A lone leucine sits among aspartates and glutamates at this site on the target, a TfoX N-terminal domain-containing protein from Hyphomicrobiales. The site is mostly helical, and the binder is a nanobody of 119 residues. All structures and binding outcomes here are computed predictions, and none comes from an experiment.

Target sequence: MDAEAIRDVFQAFGSVGIRRMFGGQGIYRDGVMFALESDGALYLKADDETVDRFRDRGSQPFSYRTKDGRTTIMSYWLIPESALDDPEDAADLACAALGAALRSKASGMKKAKKPLSTRRPRKSVSEPAL

Starting nanobody: EVQLVESGGGLVKPGGSLRLSCAASGFSVSIARLAWFRQAPGKEREFVSKITYSGSTTYADSVKGRFTISRDNAKNSLYLQMNSLRAEDTAVYYCARLRRRRGTGYIIWGQGTLVTVSS

In silico complex, binder last:
Amino acid sequence: MDAEAIRDVFQAFGSVGIRRMFGGQGIYRDGVMFALESDGALYLKADDETVDRFRDRGSQPFSYRTKDGRTTIMSYWLIPESALDDPEDAADLACAALGAALRSKASGMKKAKKPLSTRRPRKSVSEPAL
Amino acid sequence: EVQLVESGGGLVKPGGSLRLSCAASGFSVSIARLAWFRQAPGKEREFVSKITYSGSTTYADSVKGRFTISRDNAKNSLYLQMNSLRAEDTAVYYCARLRRRRGTGYIIWGQGTLVTVSS
């Protein structure tokens, strides 16, 4: 999925940053990753406050197989098909995703105040292996 | 600006074939629900075929087995292959993008291309 397609989906949400990742693309608002793209599919960050919106619409979490053959499930959920055609619906879901991403980052910051390591920034947010 | 521009219409004899093209701009066909409609003189516009972003296709009963909808993401284009054409297929054919606004469906139309099936 190219950058123009991603921006079209989120046109009512507004400006997004798109950065290439292993196996896909990360989608950002103000430096906060709220979505990812993998193999032509869009996934939105979710947490306990928001995940029922995705389940109720028949969505499922992003998953991938690790080198040791295990399936890893991430806290990113497939955008409902109907939102791909509905910019305002996509914007509402993107807002919920950004909220979930900010809550996850805030949790990581509280944990990162512990004096454990000099390499703290990458533990507060999961990145897909893709 | 979203635009859909049809081409490939013309005069063809019964039993013949035509391929219609629809060049899209202002959006990517790879994520769109796209359709062909047609309007015969003096009649209402009717559904012909649609394709979802996943590639799932649907056809009106009157064209099943004769018409094939497809798209080319690299060319950002939609196609309709029309075989075994009949006089009743004479119409203006429209490319369309099927969208929603707050759950309410609406359609973005192309300008149309005329297909005439006549001896």

Numbering is sequential along each chain and follows no antibody scheme. At the start, the binder's CDR1 lies against target M1 and A5, and CDR2 against target E81 and L84. The arginine-rich CDR3 follows target D85 to E88 and also reaches D8. Every swap is made in the binder, and each candidate is built on and compared with the current lead, initially the starting nanobody.

## Candidate 1

Y53F+G105Y makes the modelled interaction much weaker. In CDR2, binder Y53 rests against target E81 and L84, while G105 in CDR3 has no lasting contact. The candidate cannot be placed reliably, so the lost hydroxyl and the added bulk both remain possible causes.

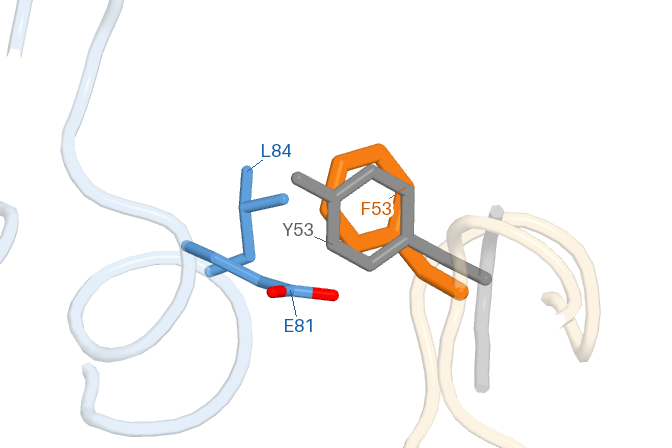
Y53F beside target E81 and L84, with the old side chain in gray, the new one in orange and target residues in blue. Throughout, dashed lines are the polar contacts of just the one model drawn; only those that persist from model to model count as bonds in the text.

## Candidate 2

With G26I+T52V, the modelled interaction gets weaker. Binder G26 in CDR1 and T52 in CDR2 only graze target D8 and E81, respectively. Hydrophobic groups may be poor neighbours for these acids, but the new pose is too uncertain to tell.

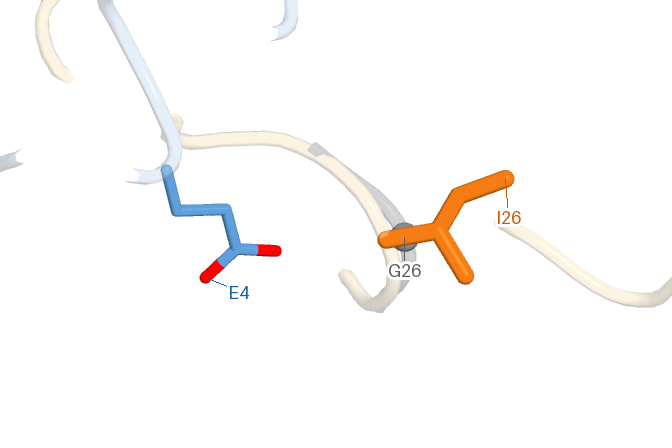
G26I near target E4, with the candidate overlaid on the earlier design's pose.

## Candidate 3

Y53R+R100L strengthens the modelled interaction, and this candidate becomes the current lead. Binder R53 keeps the contact with target L84 and adds a salt bridge to E81. In CDR3, L100 gives up a salt bridge to target D85 but retains the backbone hydrogen bond to it and lies against S82, D85 and D86. Binder R102 also gains a salt bridge to target D92. Charge may be more useful at 53 and packing at 100, although the swaps are not tested separately.

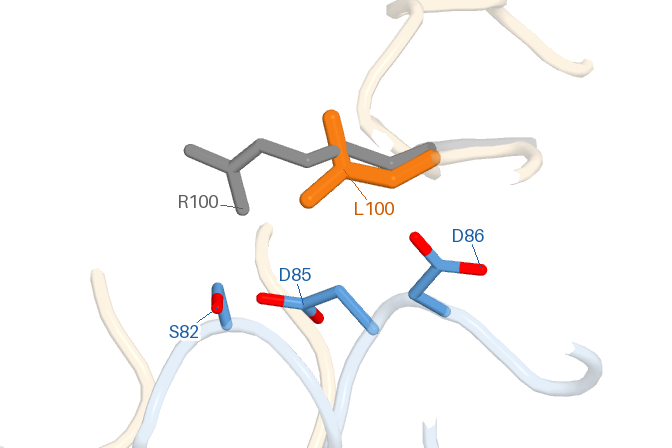
R100L with target S82, D85 and D86.

## Candidate 4

R53F+L100R leaves the modelled interaction far weaker. Binder F53 touches target E81, L84 and D85 but cannot form a salt bridge. R100 recovers its bridge to target D85 while losing contact with S82. The regained charge pair apparently does not make up for these losses.

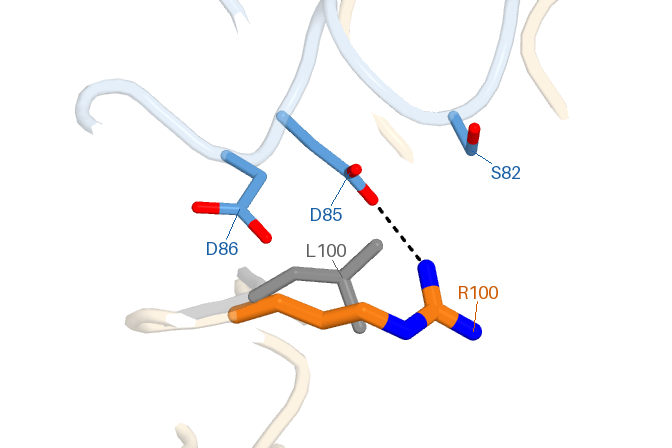
L100R with target S82, D85 and D86.

## Candidate 5

The modelled interaction weakens with I31V+L100R. In CDR1, the shorter V31 keeps target A5 but trades M1 for D8. Binder R100 again exchanges contact with target S82 for a salt bridge to D85. With R53 retained this time, the result fits a preference for leucine at 100, though V31 may share the blame.

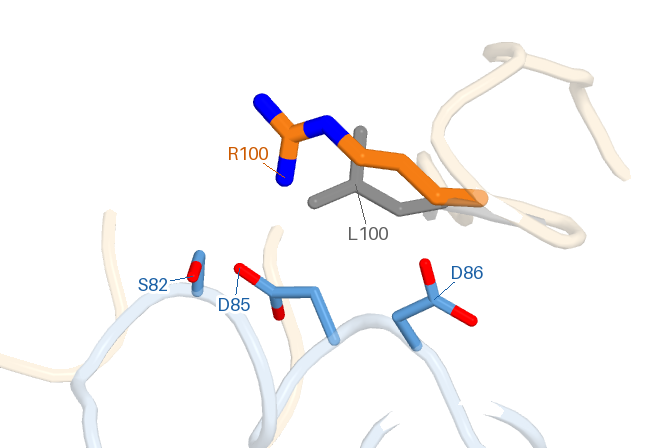
L100R beside target S82, D85 and D86.

## Candidate 6

I31V+L100Q gives a much weaker modelled interaction. The current lead sets I31 against target M1 and A5, and L100 against target S82, D85 and D86, whereas this candidate has no dependable pose. It differs from candidate 5 only at 100, so glutamine appears poorer than arginine there, perhaps because it offers neither leucine's nonpolar packing nor arginine's charge.

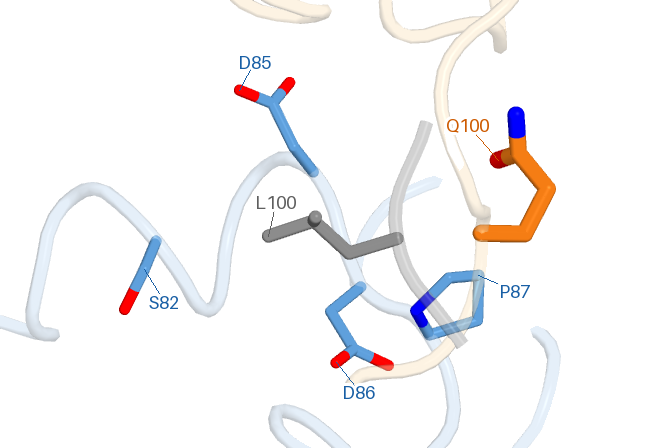
L100Q with target S82, D85, D86 and P87.

## Candidate 7

After R97L+R101K, the modelled interaction is stronger, and both CDR3 swaps join the current lead. Binder L97 loses the salt bridge to target D8 and finds no stable replacement. K101 preserves the salt bridge to target E88 and also packs against that residue. Lysine may fit better here, or L97 may help shape the loop, but the contacts do not settle which.

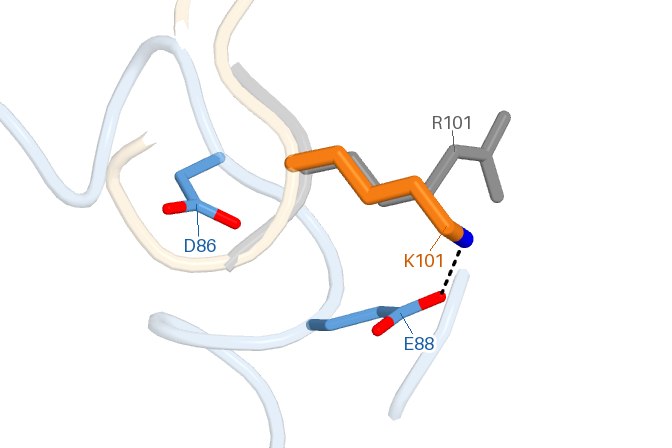
R101K with target D86 and E88.

## Candidate 8

S28L+K101I sharply weakens the modelled interaction. Binder S28 in CDR1 sits against target A5 and K101 pairs with target E88, but the replacements cannot be located with confidence. Leucine may crowd the N-terminal helix, and isoleucine removes a charge facing an acid. Either could account for the loss.

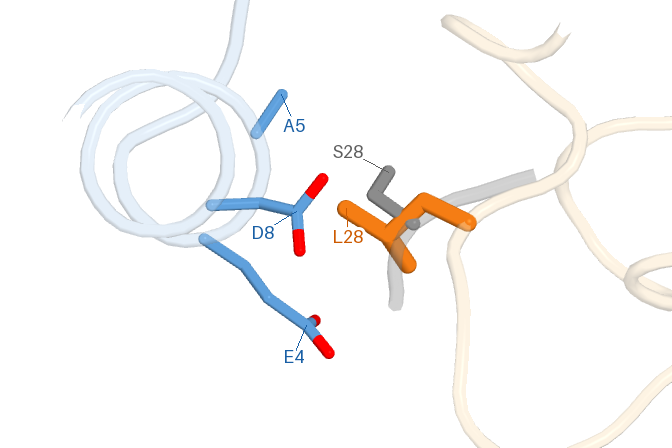
S28L with target E4, A5 and D8.

## Candidate 9

L97R+R102Y leaves the modelled interaction essentially unchanged, so the current lead stays. Binder R97 restores the salt bridge to target D8. In CDR3, Y102 replaces salt bridges to target E88 and D92 with packing along E88, D89 and D92 and a hydrogen bond to D92, keeping the backbone hydrogen bond to D86. Binder R33 loses its salt bridge to target D85. These gains and losses may cancel.

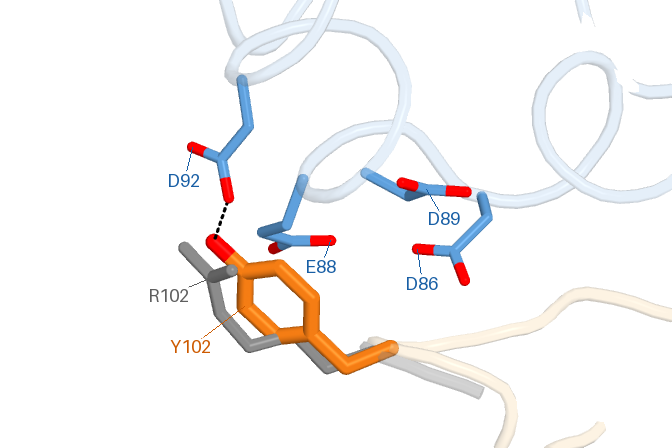
R102Y with target D86, E88, D89 and D92.

## Candidate 10

With S28G+R53L, the modelled interaction becomes far weaker. In the current lead, S28 touches target A5, while R53 bridges to both E81 and D85 and rests on L84. No trustworthy pose emerges, but leucine cannot pair with either acid, which is a plausible cost. Removing the serine side chain may add to it.

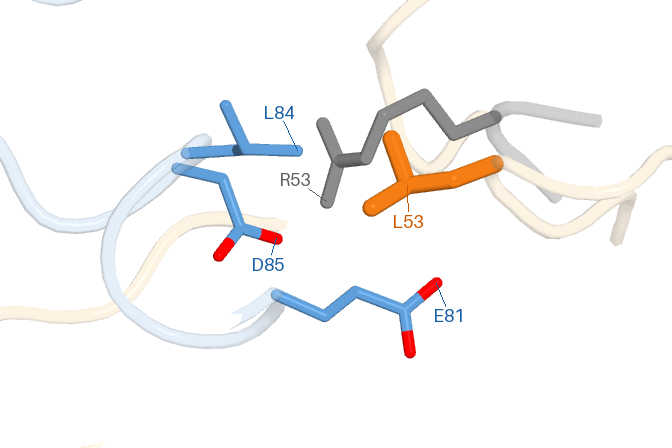
R53L with target E81, L84 and D85.

## Candidate 11

G26T+S28G weakens the modelled interaction. Binder T26 brushes target E4 and D8, little more than glycine does, and G28 retains only a faint contact with target A5. Binder F27 newly settles against target D8, evidently without compensating. Looser packing on A5 or an altered CDR1 shape could be responsible.

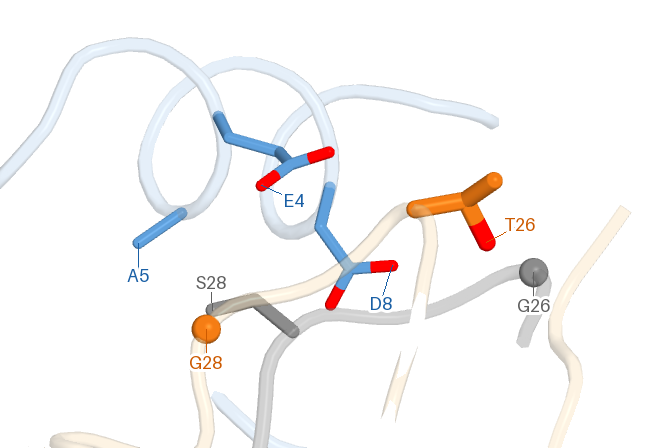
S28G and G26T with target E4, A5 and D8.

## Candidate 12

A much weaker modelled interaction follows G26N+R53W. Binder N26, like glycine, only skims target D8. W53 still lies against target L84 and both touches and hydrogen-bonds to E81, but the salt bridges to E81 and D85 disappear. Since the contacts at 26 hardly change, lost charge at 53 is the likelier explanation.

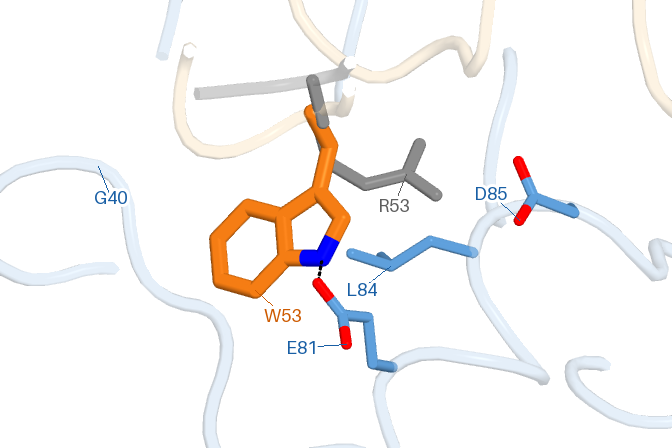
R53W with target G40, E81, L84 and D85.

## Candidate 13

R102Y+G105P makes the modelled interaction stronger, and both swaps pass into the current lead. As in candidate 9, binder Y102 trades its salt bridges for packing along target E88, D89 and D92 and a hydrogen bond to D92, while binder R33 loses its bridge to D85. P105, like the glycine before it, makes no persistent contact but may stiffen CDR3. Candidate 9 differs at both 97 and 105, so the gain cannot be assigned to one swap.

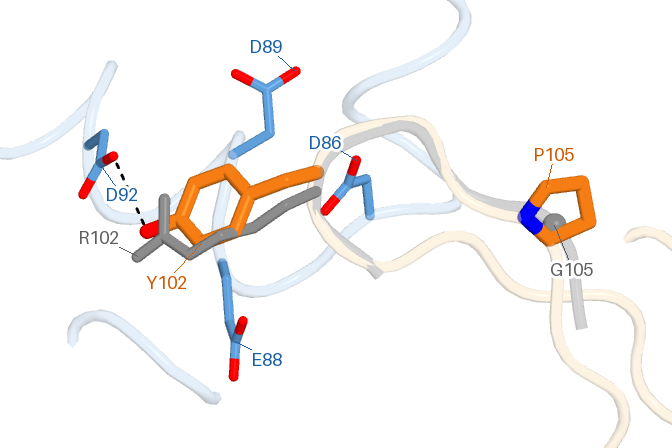
R102Y and G105P with target D86, E88, D89 and D92.

## Candidate 14

The modelled interaction gets weaker with L100R+Y102R. Salt bridges return from binder R100 and R33 to target D85, and from binder R102 to target E88 and D92. Packing against target S82, D89 and D92 is lost, along with the tyrosine's hydrogen bond. For this pair of positions, close fit seems to outweigh added charge.

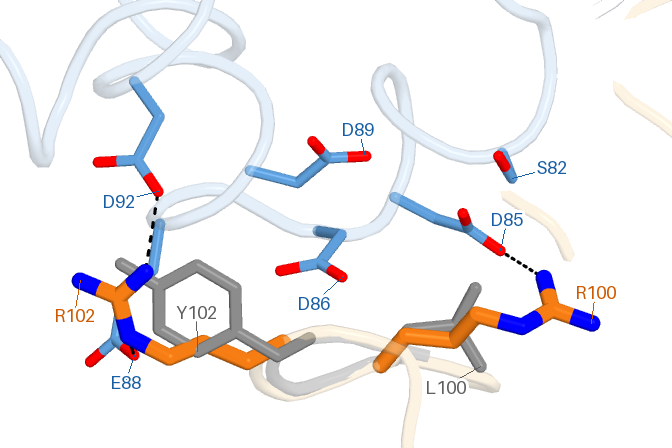
Y102R and L100R with target S82, D85, D86, E88, D89 and D92.

## Candidate 15

G26S+R99Q greatly weakens the modelled interaction. In the current lead, G26 scarcely reaches target D8, whereas R99 in CDR3 forms a salt bridge with it and leans on target P87. Neutral glutamine cannot keep that bridge, which is a likely cause, although the pose is uncertain and S26 may contribute.

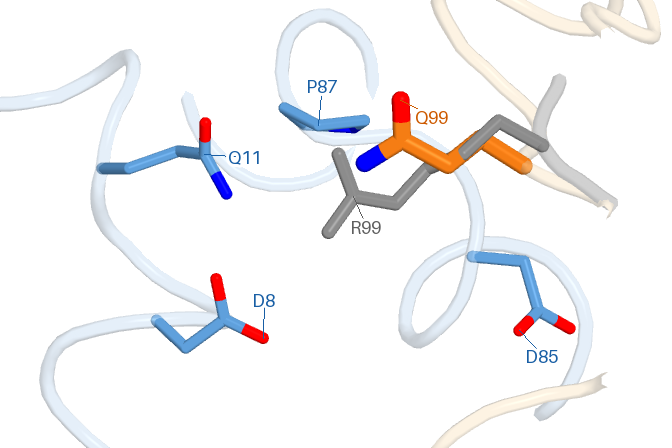
R99Q with target D8, Q11, D85 and P87, with the candidate overlaid on the earlier design's pose.

## The resulting design

Candidate 13 is the best overall. It carries Y53R+R97L+R100L+R101K+R102Y+G105P, its interface is confidently predicted, and its modelled interaction is much stronger than that of the starting nanobody.

Final sequence: EVQLVESGGGLVKPGGSLRLSCAASGFSVSIARLAWFRQAPGKEREFVSKITRSGSTTYADSVKGRFTISRDNAKNSLYLQMNSLRAEDTAVYYCALLRLKYGTPYIIWGQGTLVTVSS

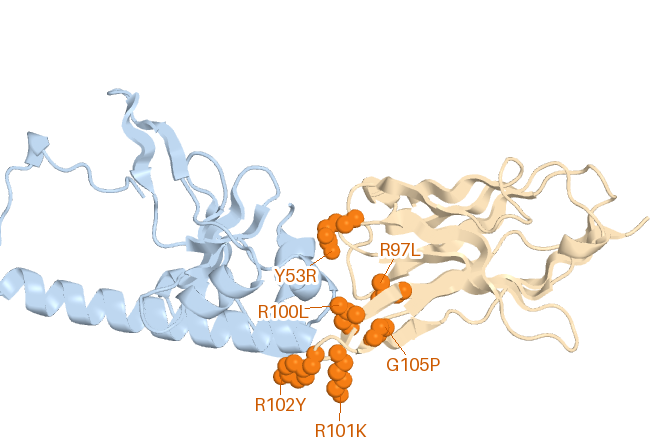
The final complex, with the target in pale blue, the binder in pale orange and side chains that differ from the start as orange spheres.

On this acidic site, the predictions favor positive charge at selected binder positions: R53 between target E81 and D85, R99 at target D8, and K101 beside target E88. At 100 and 102 they favor uncharged side chains that pack closely, with leucine against target S82, D85 and D86, and tyrosine along target E88, D89 and D92. Backbone hydrogen bonds from binder 100, 102 and 103 hold CDR3 to target D85 and D86, while binder S28 and I31 cover target A5 and R33 rests on D85. Binder L97 and P105 accompany gains without steady contacts, so any benefit from them is probably indirect.

Because the swaps come in pairs, what to avoid at each position is an inference. The predictions disfavor neutral residues at 53, removal of the charge at 99 or 101, arginine or glutamine at 100, and the tested replacements of G26, S28 and I31. Above all, they caution against adding salt bridges at the expense of close packing at 100 and 102.